# Side-chain changes in a minibinder against a DUF4377 protein

The target is a DUF4377 domain-containing protein from a Sphingobacteriales bacterium, and the sequence used may represent one domain of it. The site considered here spans its N-terminal helix, a central loop region and its C-terminal strand and tail.

Target sequence: MRKYLLGAALLSVLAISCSKTKSMESATVIDTGDVAQGGCGYVLRLTDGGKDLRPTYLPSAFQHNGYKVKIKYSTAGEQFVCQTYPTNSVFELIELADIRRDFE

The binder is a 90-residue minibinder with two helices, initially without a reliable placement on the target.

Starting sequence: SKLEIILDIIEVILTIMLIKKIYEAIMNILDKMLLRIERRLRKKGSKKALRILKKIIKINEEIKKIVKKIYMYLMKKEIEELIKLIEKLA

In silico complex, binder last:
Amino acid sequence: MRKYLLGAALLSVLAISCSKTKSMESATVIDTGDVAQGGCGYVLRLTDGGKDLRPTYLPSAFQHNGYKVKIKYSTAGEQFVCQTYPTNSVFELIELADIRRDFE
Amino acid sequence: SKLEIILDIIEVILTIMLIKKIYEAIMNILDKMLLRIERRLRKKGSKKALRILKKIIKINEEIKKIVKKIYMYLMKKEIEELIKLIEKLA
Repeated sequence: MRKYLLGAALLSVLAISCSKTKSMESATVIDTGDVAQGGCGYVLRLTDGGKDLRPTYLPSAFQHNGYKVKIKYSTAGEQFVCQTYPTNSVFELIELADIRRDFE
Repeated sequence: SKLEIILDIIEVILTIMLIKKIYEAIMNILDKMLLRIERRLRKKGSKKALRILKKIIKINEEIKKIVKKIYMYLMKKEIEELIKLIEKLA
């Protein structure tokens, strides 16, 4: 009985879902470990192409390894060099303009 | 009749989609609330403000854990109902 009330509510919610067409890139948050412990901090791995980007600042809400996110960012062509073994890791430094969770 | 079973299956699928959308909305609200609070507290920069921020981050994480557990429970119930309804068609 109550399932039919839920069905009517579901149709109205589905109508709301179709409004996001802005171009954002999909990425995964990777926790490489603290810089003090030989890591490179948080990086964003682009889903398309697999490139790792190093944000100048990642808000605490998104500092979770494995988070799927959608991002807008800019770059000035600067690089972040991280002292790792056997060779240094180099990431493109980015400035985040926008970030949100991507639940797919 | 078989028509009623098919309509029930459709309703369960729509319920699953709604549960997922509500979960996503709640998680986005929690992220947005934390972003706003973090920006204000980091702008102040005092030791007291940063201690409060650490507490709020932990609370946000605990709420997200609870919301995820509720989401997983509701999805499990709906998937079990879907399986029952599909078996009725056989």

Every structure and outcome below is computed, and none rests on a binding measurement. Each design changes the binder and is compared with the incumbent, the best design up to that point.

## 1. E24->R, E38->K and K64->I

The variant combining E24->R, E38->K and K64->I is predicted to bind less well than the start. Two acids on helix 1 become basic, and helix 2 loses a lysine. Neither binder docks convincingly, so contacts cannot explain the decline, and the starting design remains the incumbent.

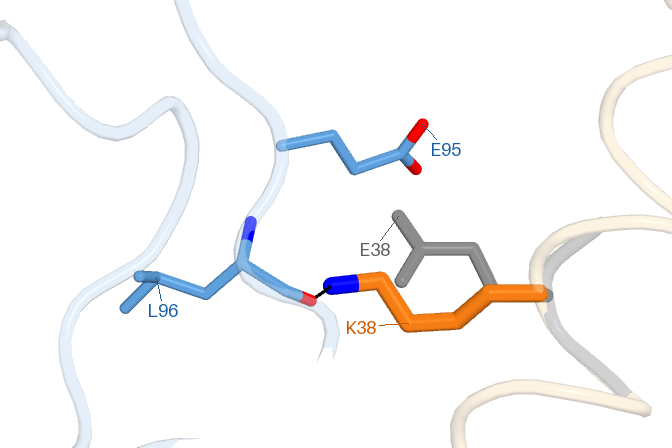
E38->K near target E95 and L96, with the old binder laid onto the new pose; the old side chain is gray, the new one orange and the target's residues blue. Here and below, any dashes link polar atoms that lie close in one sampled model; the description keeps to bonds found in a majority of the models.

## 2. E24->F

On its own, E24->F pushes predicted binding downward. An aromatic ring replaces an acid on helix 1, but the complex stays too uncertain to supply a structural reason. The change is discarded.

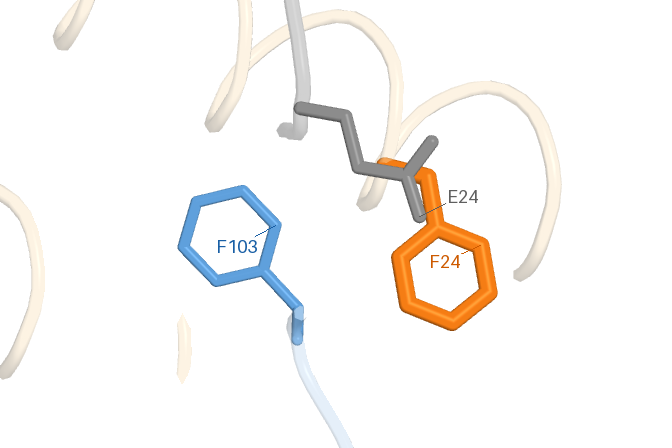
E24->F beside target F103.

## 3. L35->M

In the model, L35->M renders the binder far stickier toward the target. A well-defined complex emerges, with M35 on helix 1 resting against P59 and F62 of the target's loop. Methionine is longer and more flexible than branched leucine, which may let it fit against both rings. This design becomes the incumbent.

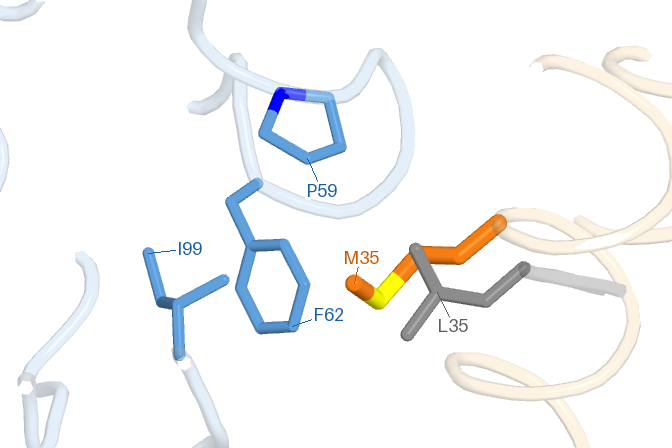
L35->M with target P59, F62 and I99.

## 4. E11->L, K21->I and R42->Y

The computed verdict on E11->L, K21->I and R42->Y is strongly detrimental. In the incumbent's helix 1, E11 touches target K3 and hydrogen-bonds to the backbone of target Y4, K21 lies against target L14, and R42 grazes target Y57 and S60. With all three charges removed, the binder has no dependable placement. No single change can be blamed, and none is kept.

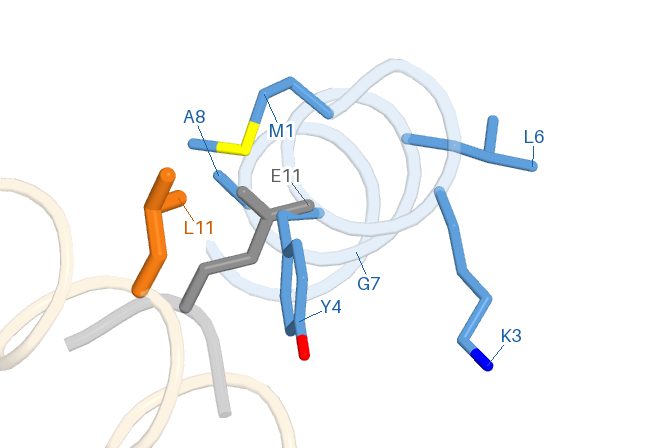
E11->L beside target K3, Y4, L6 and G7.

## 5. E11->D

E11->D moves predicted binding essentially nowhere. The shorter acid still touches target K3 but gives up the hydrogen bond to the target's Y4 backbone, suggesting that this bond contributes little. The incumbent stands.

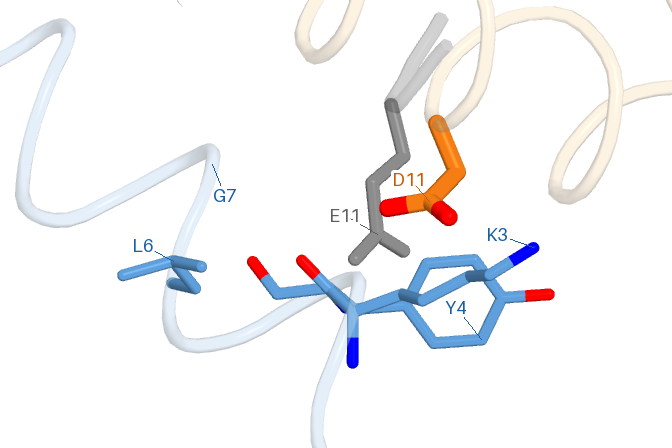
E11->D with target K3, Y4, L6 and G7.

## 6. E11->D and I59->L

As modelled, E11->D with I59->L leaves the binder about as sticky as before. D11 now leans on target Y4 instead of K3, again without the backbone bond, while position 59 on helix 2 has no lasting contact in either form. Neither change is retained.

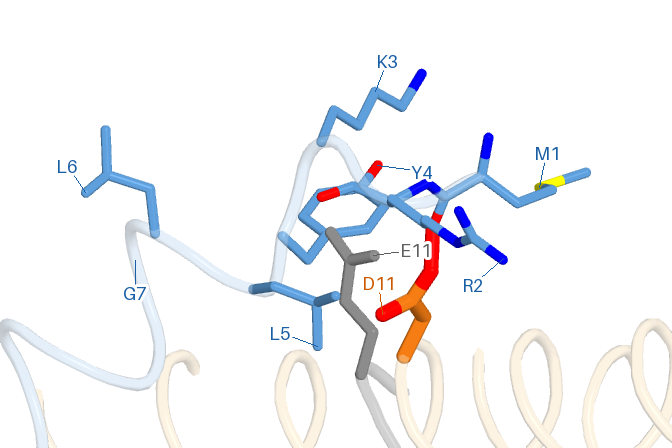
E11->D against target residues M1 through G7.

## 7. K32->R and N60->H

The variant carrying K32->R and N60->H is predicted to bind better. On helix 1, K32 sits near the like charge of target R100, whereas R32 forms a salt bridge with target D98 and a hydrogen bond to the backbone of target I99. Arginine's broad guanidinium group is well suited to such shared bonding.

On helix 2, H60 reaches target A61, where N60 has no stable contact, and the unchanged K64 gains a hydrogen bond to target Y67. Either change could account for the gain, and both enter the new incumbent.

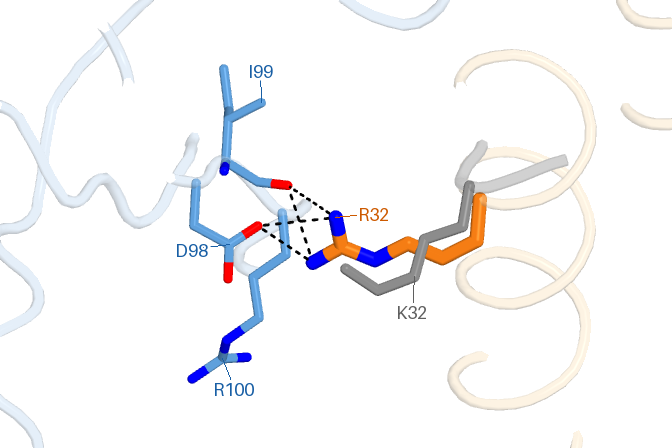
K32->R with target D98, I99 and R100.

## 8. E38->M

E38->M drives predicted binding sharply downward. E38, on helix 1, hydrogen-bonds to target Y57 and to both the side chain and backbone of target S60, against which it also packs. Methionine has similar reach but no carboxylate, and the binder no longer docks reliably. This isolated change suggests that the polar network anchors the complex, and E38 stays.

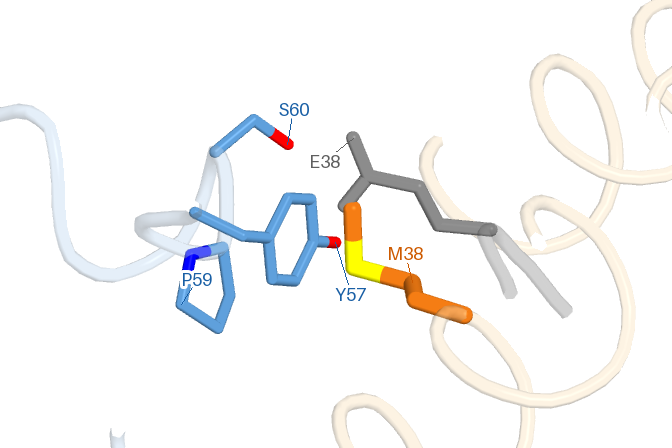
E38->M with target Y57, P59 and S60.

## 9. I59->L

In the prediction, I59->L makes the binder neither more nor less sticky. Neither isomer holds a contact with the target from helix 2. Elsewhere, binder E24 comes near the like charge of target E104, at no evident net cost. The incumbent is unchanged.

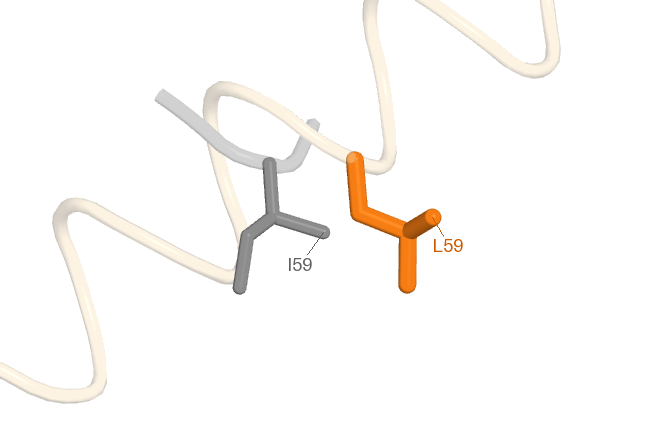
I59->L, with no target residue close enough to be drawn.

## 10. L7->E, E38->V and E61->T

Together, L7->E, E38->V and E61->T are predicted to be highly detrimental. The binder's L7 has no persistent target contact, while its E61, on helix 2, touches target H64. Valine at 38 cannot hydrogen-bond through its side chain to target Y57 or S60. That could suffice to explain why the placement becomes uncertain, though the other changes may contribute. All are rejected.

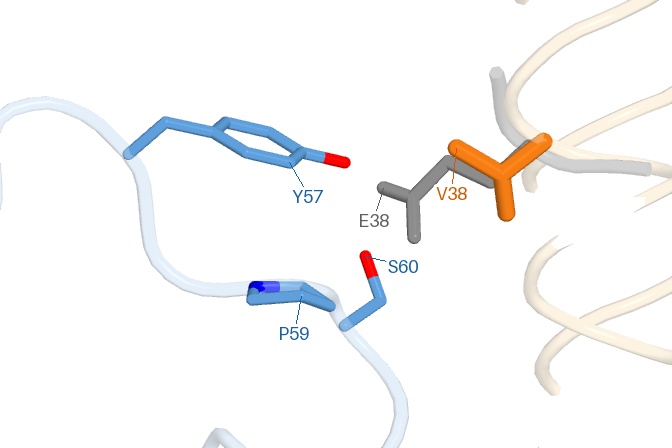
E38->V near target Y57, P59 and S60, with the variant laid onto the earlier design's pose.

## 11. I57->L

I57->L pushes expected binding downward. Both side chains lie against target S60, but binder H60, about a turn along helix 2, loses its contact with target A61. The different branching of leucine may shift how this helix meets the loop. I57 is kept.

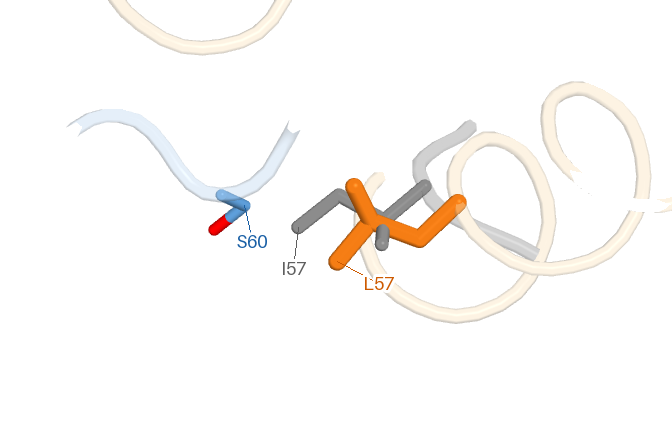
I57->L beside target S60.

## 12. I52->M

With I52->M, the modelled binder is about as sticky as the incumbent. This helix 2 position makes no sustained contact before or after, so methionine apparently finds nothing to engage, unlike at position 35. The change is not adopted.

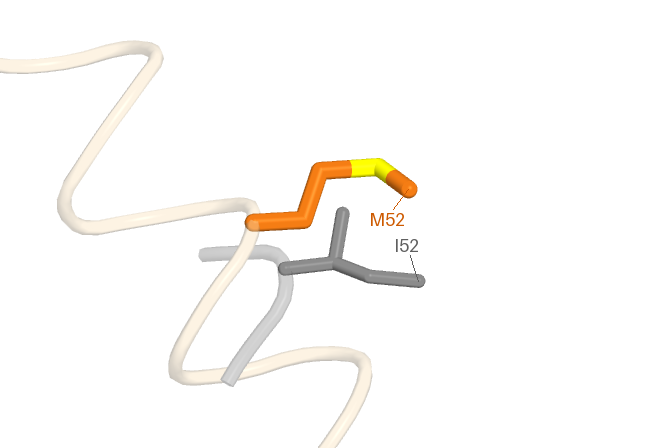
I52->M, with no target residue near enough to be shown.

## 13. R32->T, E38->P and E61->D

The computed verdict on R32->T, E38->P and E61->D is a large loss. Threonine cannot reproduce the salt bridge to target D98, proline removes the carboxylate facing target Y57 and S60 and may distort helix 1, and aspartate shortens the side chain that meets target H64. No trustworthy complex remains, the effects cannot be separated, and the incumbent stands.

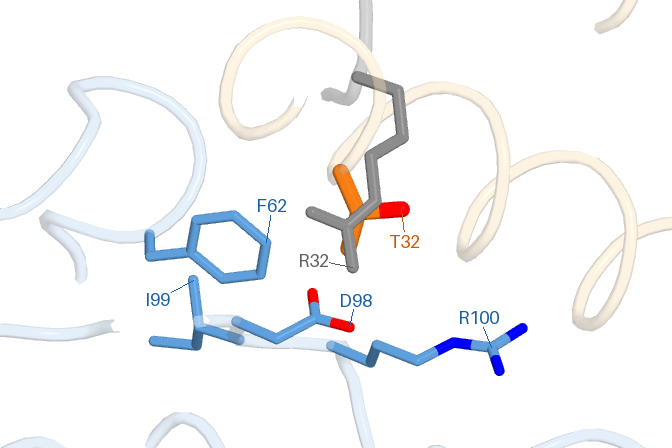
R32->T with target F62, D98, I99 and R100.

## 14. E24->W and E38->V

E24->W with E38->V sends predicted binding steeply downward. Bulky tryptophan replaces a glutamate lying against target F103, while valine again removes the hydrogen bonds to the target's loop. The docking becomes unreliable, but because replacing E38 alone also has this effect, little can be concluded about tryptophan. Both changes are dropped.

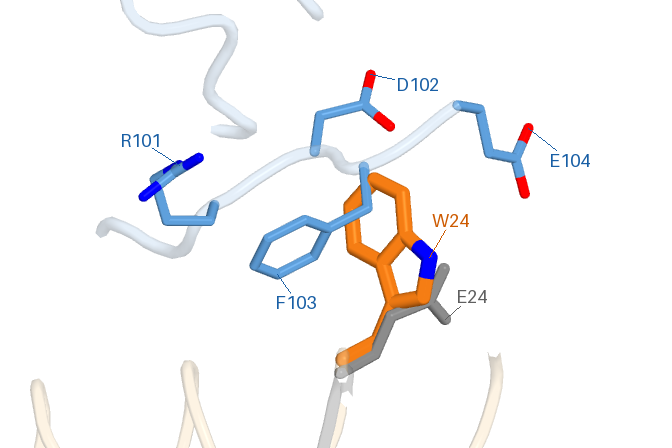
E24->W near target R101, D102, F103 and E104, with the variant laid onto the earlier design's pose.

## 15. E11->D and K84->R

In the model, E11->D with K84->R brings no real change in stickiness. E11 has no stable contact in this incumbent, and D11 picks up target K3 to no apparent advantage. Position 84 on helix 2 does not engage the target with either base. Neither change goes forward.

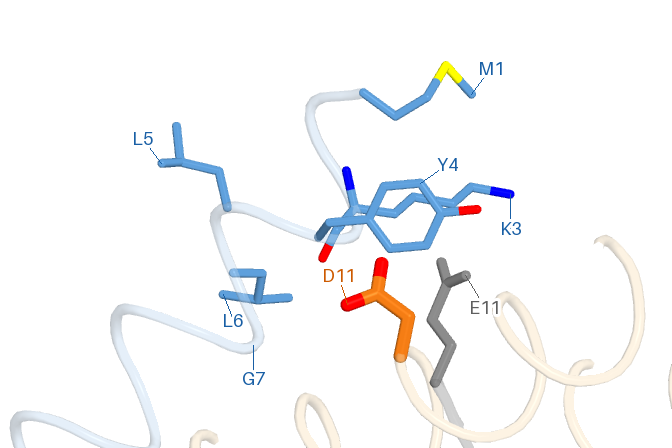
E11->D with target M1, K3, Y4, L6 and G7.

## 16. I56->A, E62->R and K64->V

The variant with I56->A, E62->R and K64->V earns a favorable predicted verdict. All lie on helix 2, where positions 56 and 62 hold no target contact before or after. K64 hydrogen-bonds to target Y67 but also sits near the positive charge of target R101, and V64 does neither. Relief of that repulsion may outweigh the lost bond, although no design isolates it. All three changes pass into the new incumbent.

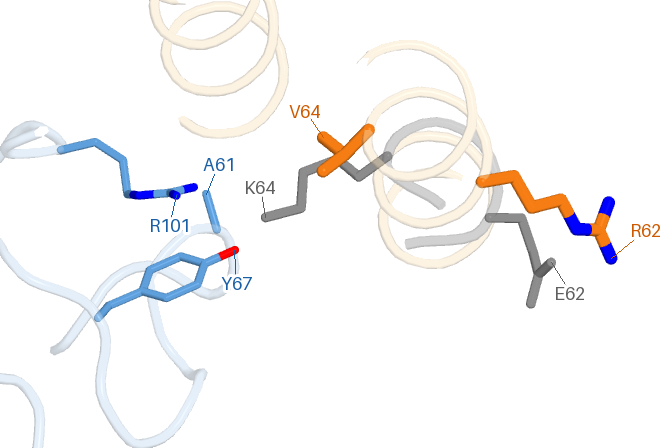
K64->V and E62->R with target A61, Y67 and R101.

## 17. K68->D and I86->L

K68->D with I86->L pushes predicted binding far downward, leaving no credible docked arrangement. Neither helix 2 position has a lasting target contact in the incumbent, so contacts do not explain the loss. The charge reversal, or aspartate's low helix propensity, might be responsible. The pair is discarded.

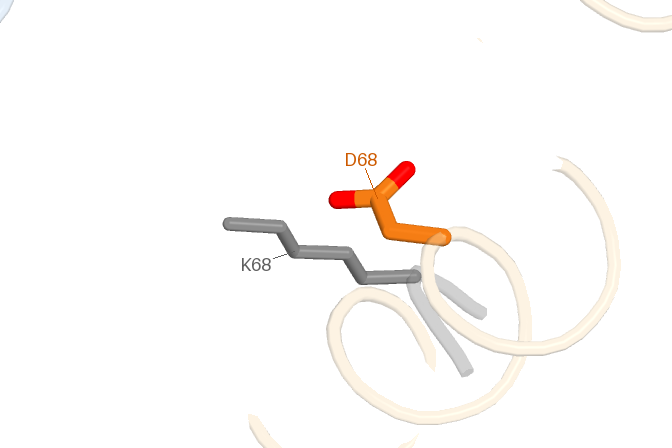
K68->D, with the variant laid onto the earlier design's pose and no target residue close enough to be drawn.

## 18. E11->D and I29->M

As computed, E11->D with I29->M renders the binder no more or less sticky. Here E11 packs against target K3 and Y4 and hydrogen-bonds to the K3 backbone, whereas D11 only brushes these residues. Position 29 on helix 1 remains out of steady contact. The incumbent is retained.

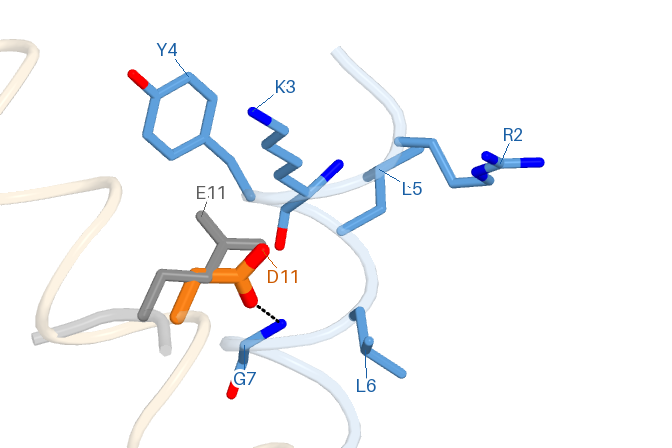
E11->D against target residues R2 through G7.

## What the target wants from a binder

The best design is design 16, which carries K32->R, L35->M, I56->A, N60->H, E62->R and K64->V. It has a confidently modelled interface and is predicted to bind far better than the start.

Final sequence: SKLEIILDIIEVILTIMLIKKIYEAIMNILDRMLMRIERRLRKKGSKKALRILKKAIKIHERIVKIVKKIYMYLMKKEIEELIKLIEKLA

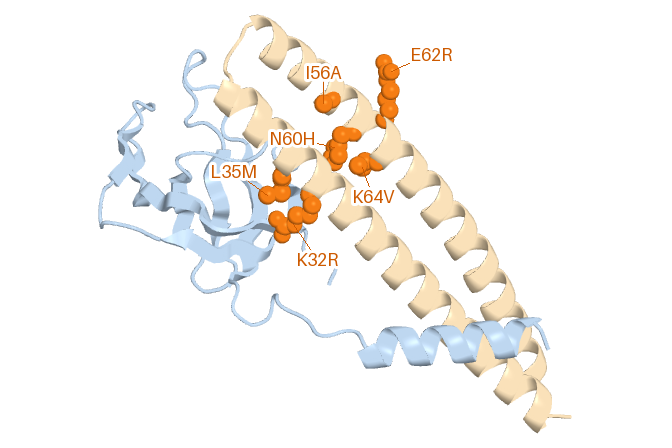
The final complex, with the target pale blue, the binder pale orange and side chains that differ from the start as orange spheres.

The predictions favor a binder centered on the target's Y57–F62 loop. The clearest preferences are for a flexible hydrophobic methionine at 35, against target P59 and F62, and a hydrogen-bonding glutamate at 38, facing target Y57 and S60. Binder D31 and L34 add packing around target A61, and helix 2 supports the same loop with I57, preferred over leucine, and H60.

Arginine at 32 appears to suit target D98 and the I99 backbone, though it remains near target R100. Its benefit, like those of H60 and of removing the lysine near target R101, is seen only in combination with other changes.

Helix 1 extends the modelled interface through Y23, E24 and M27 on target F103, L14 and L18 on target L10, and K21 on target L14; these contacts are largely untested individually. Position 11 accepts either acid, and conservative changes at 29, 52, 59 and 84 make little difference.

Above all, the predictions argue against replacing E38. They also disfavor stripping the charges from 11, 21 and 42 together, and design 17 cautions that positions without target contacts are not necessarily free to change.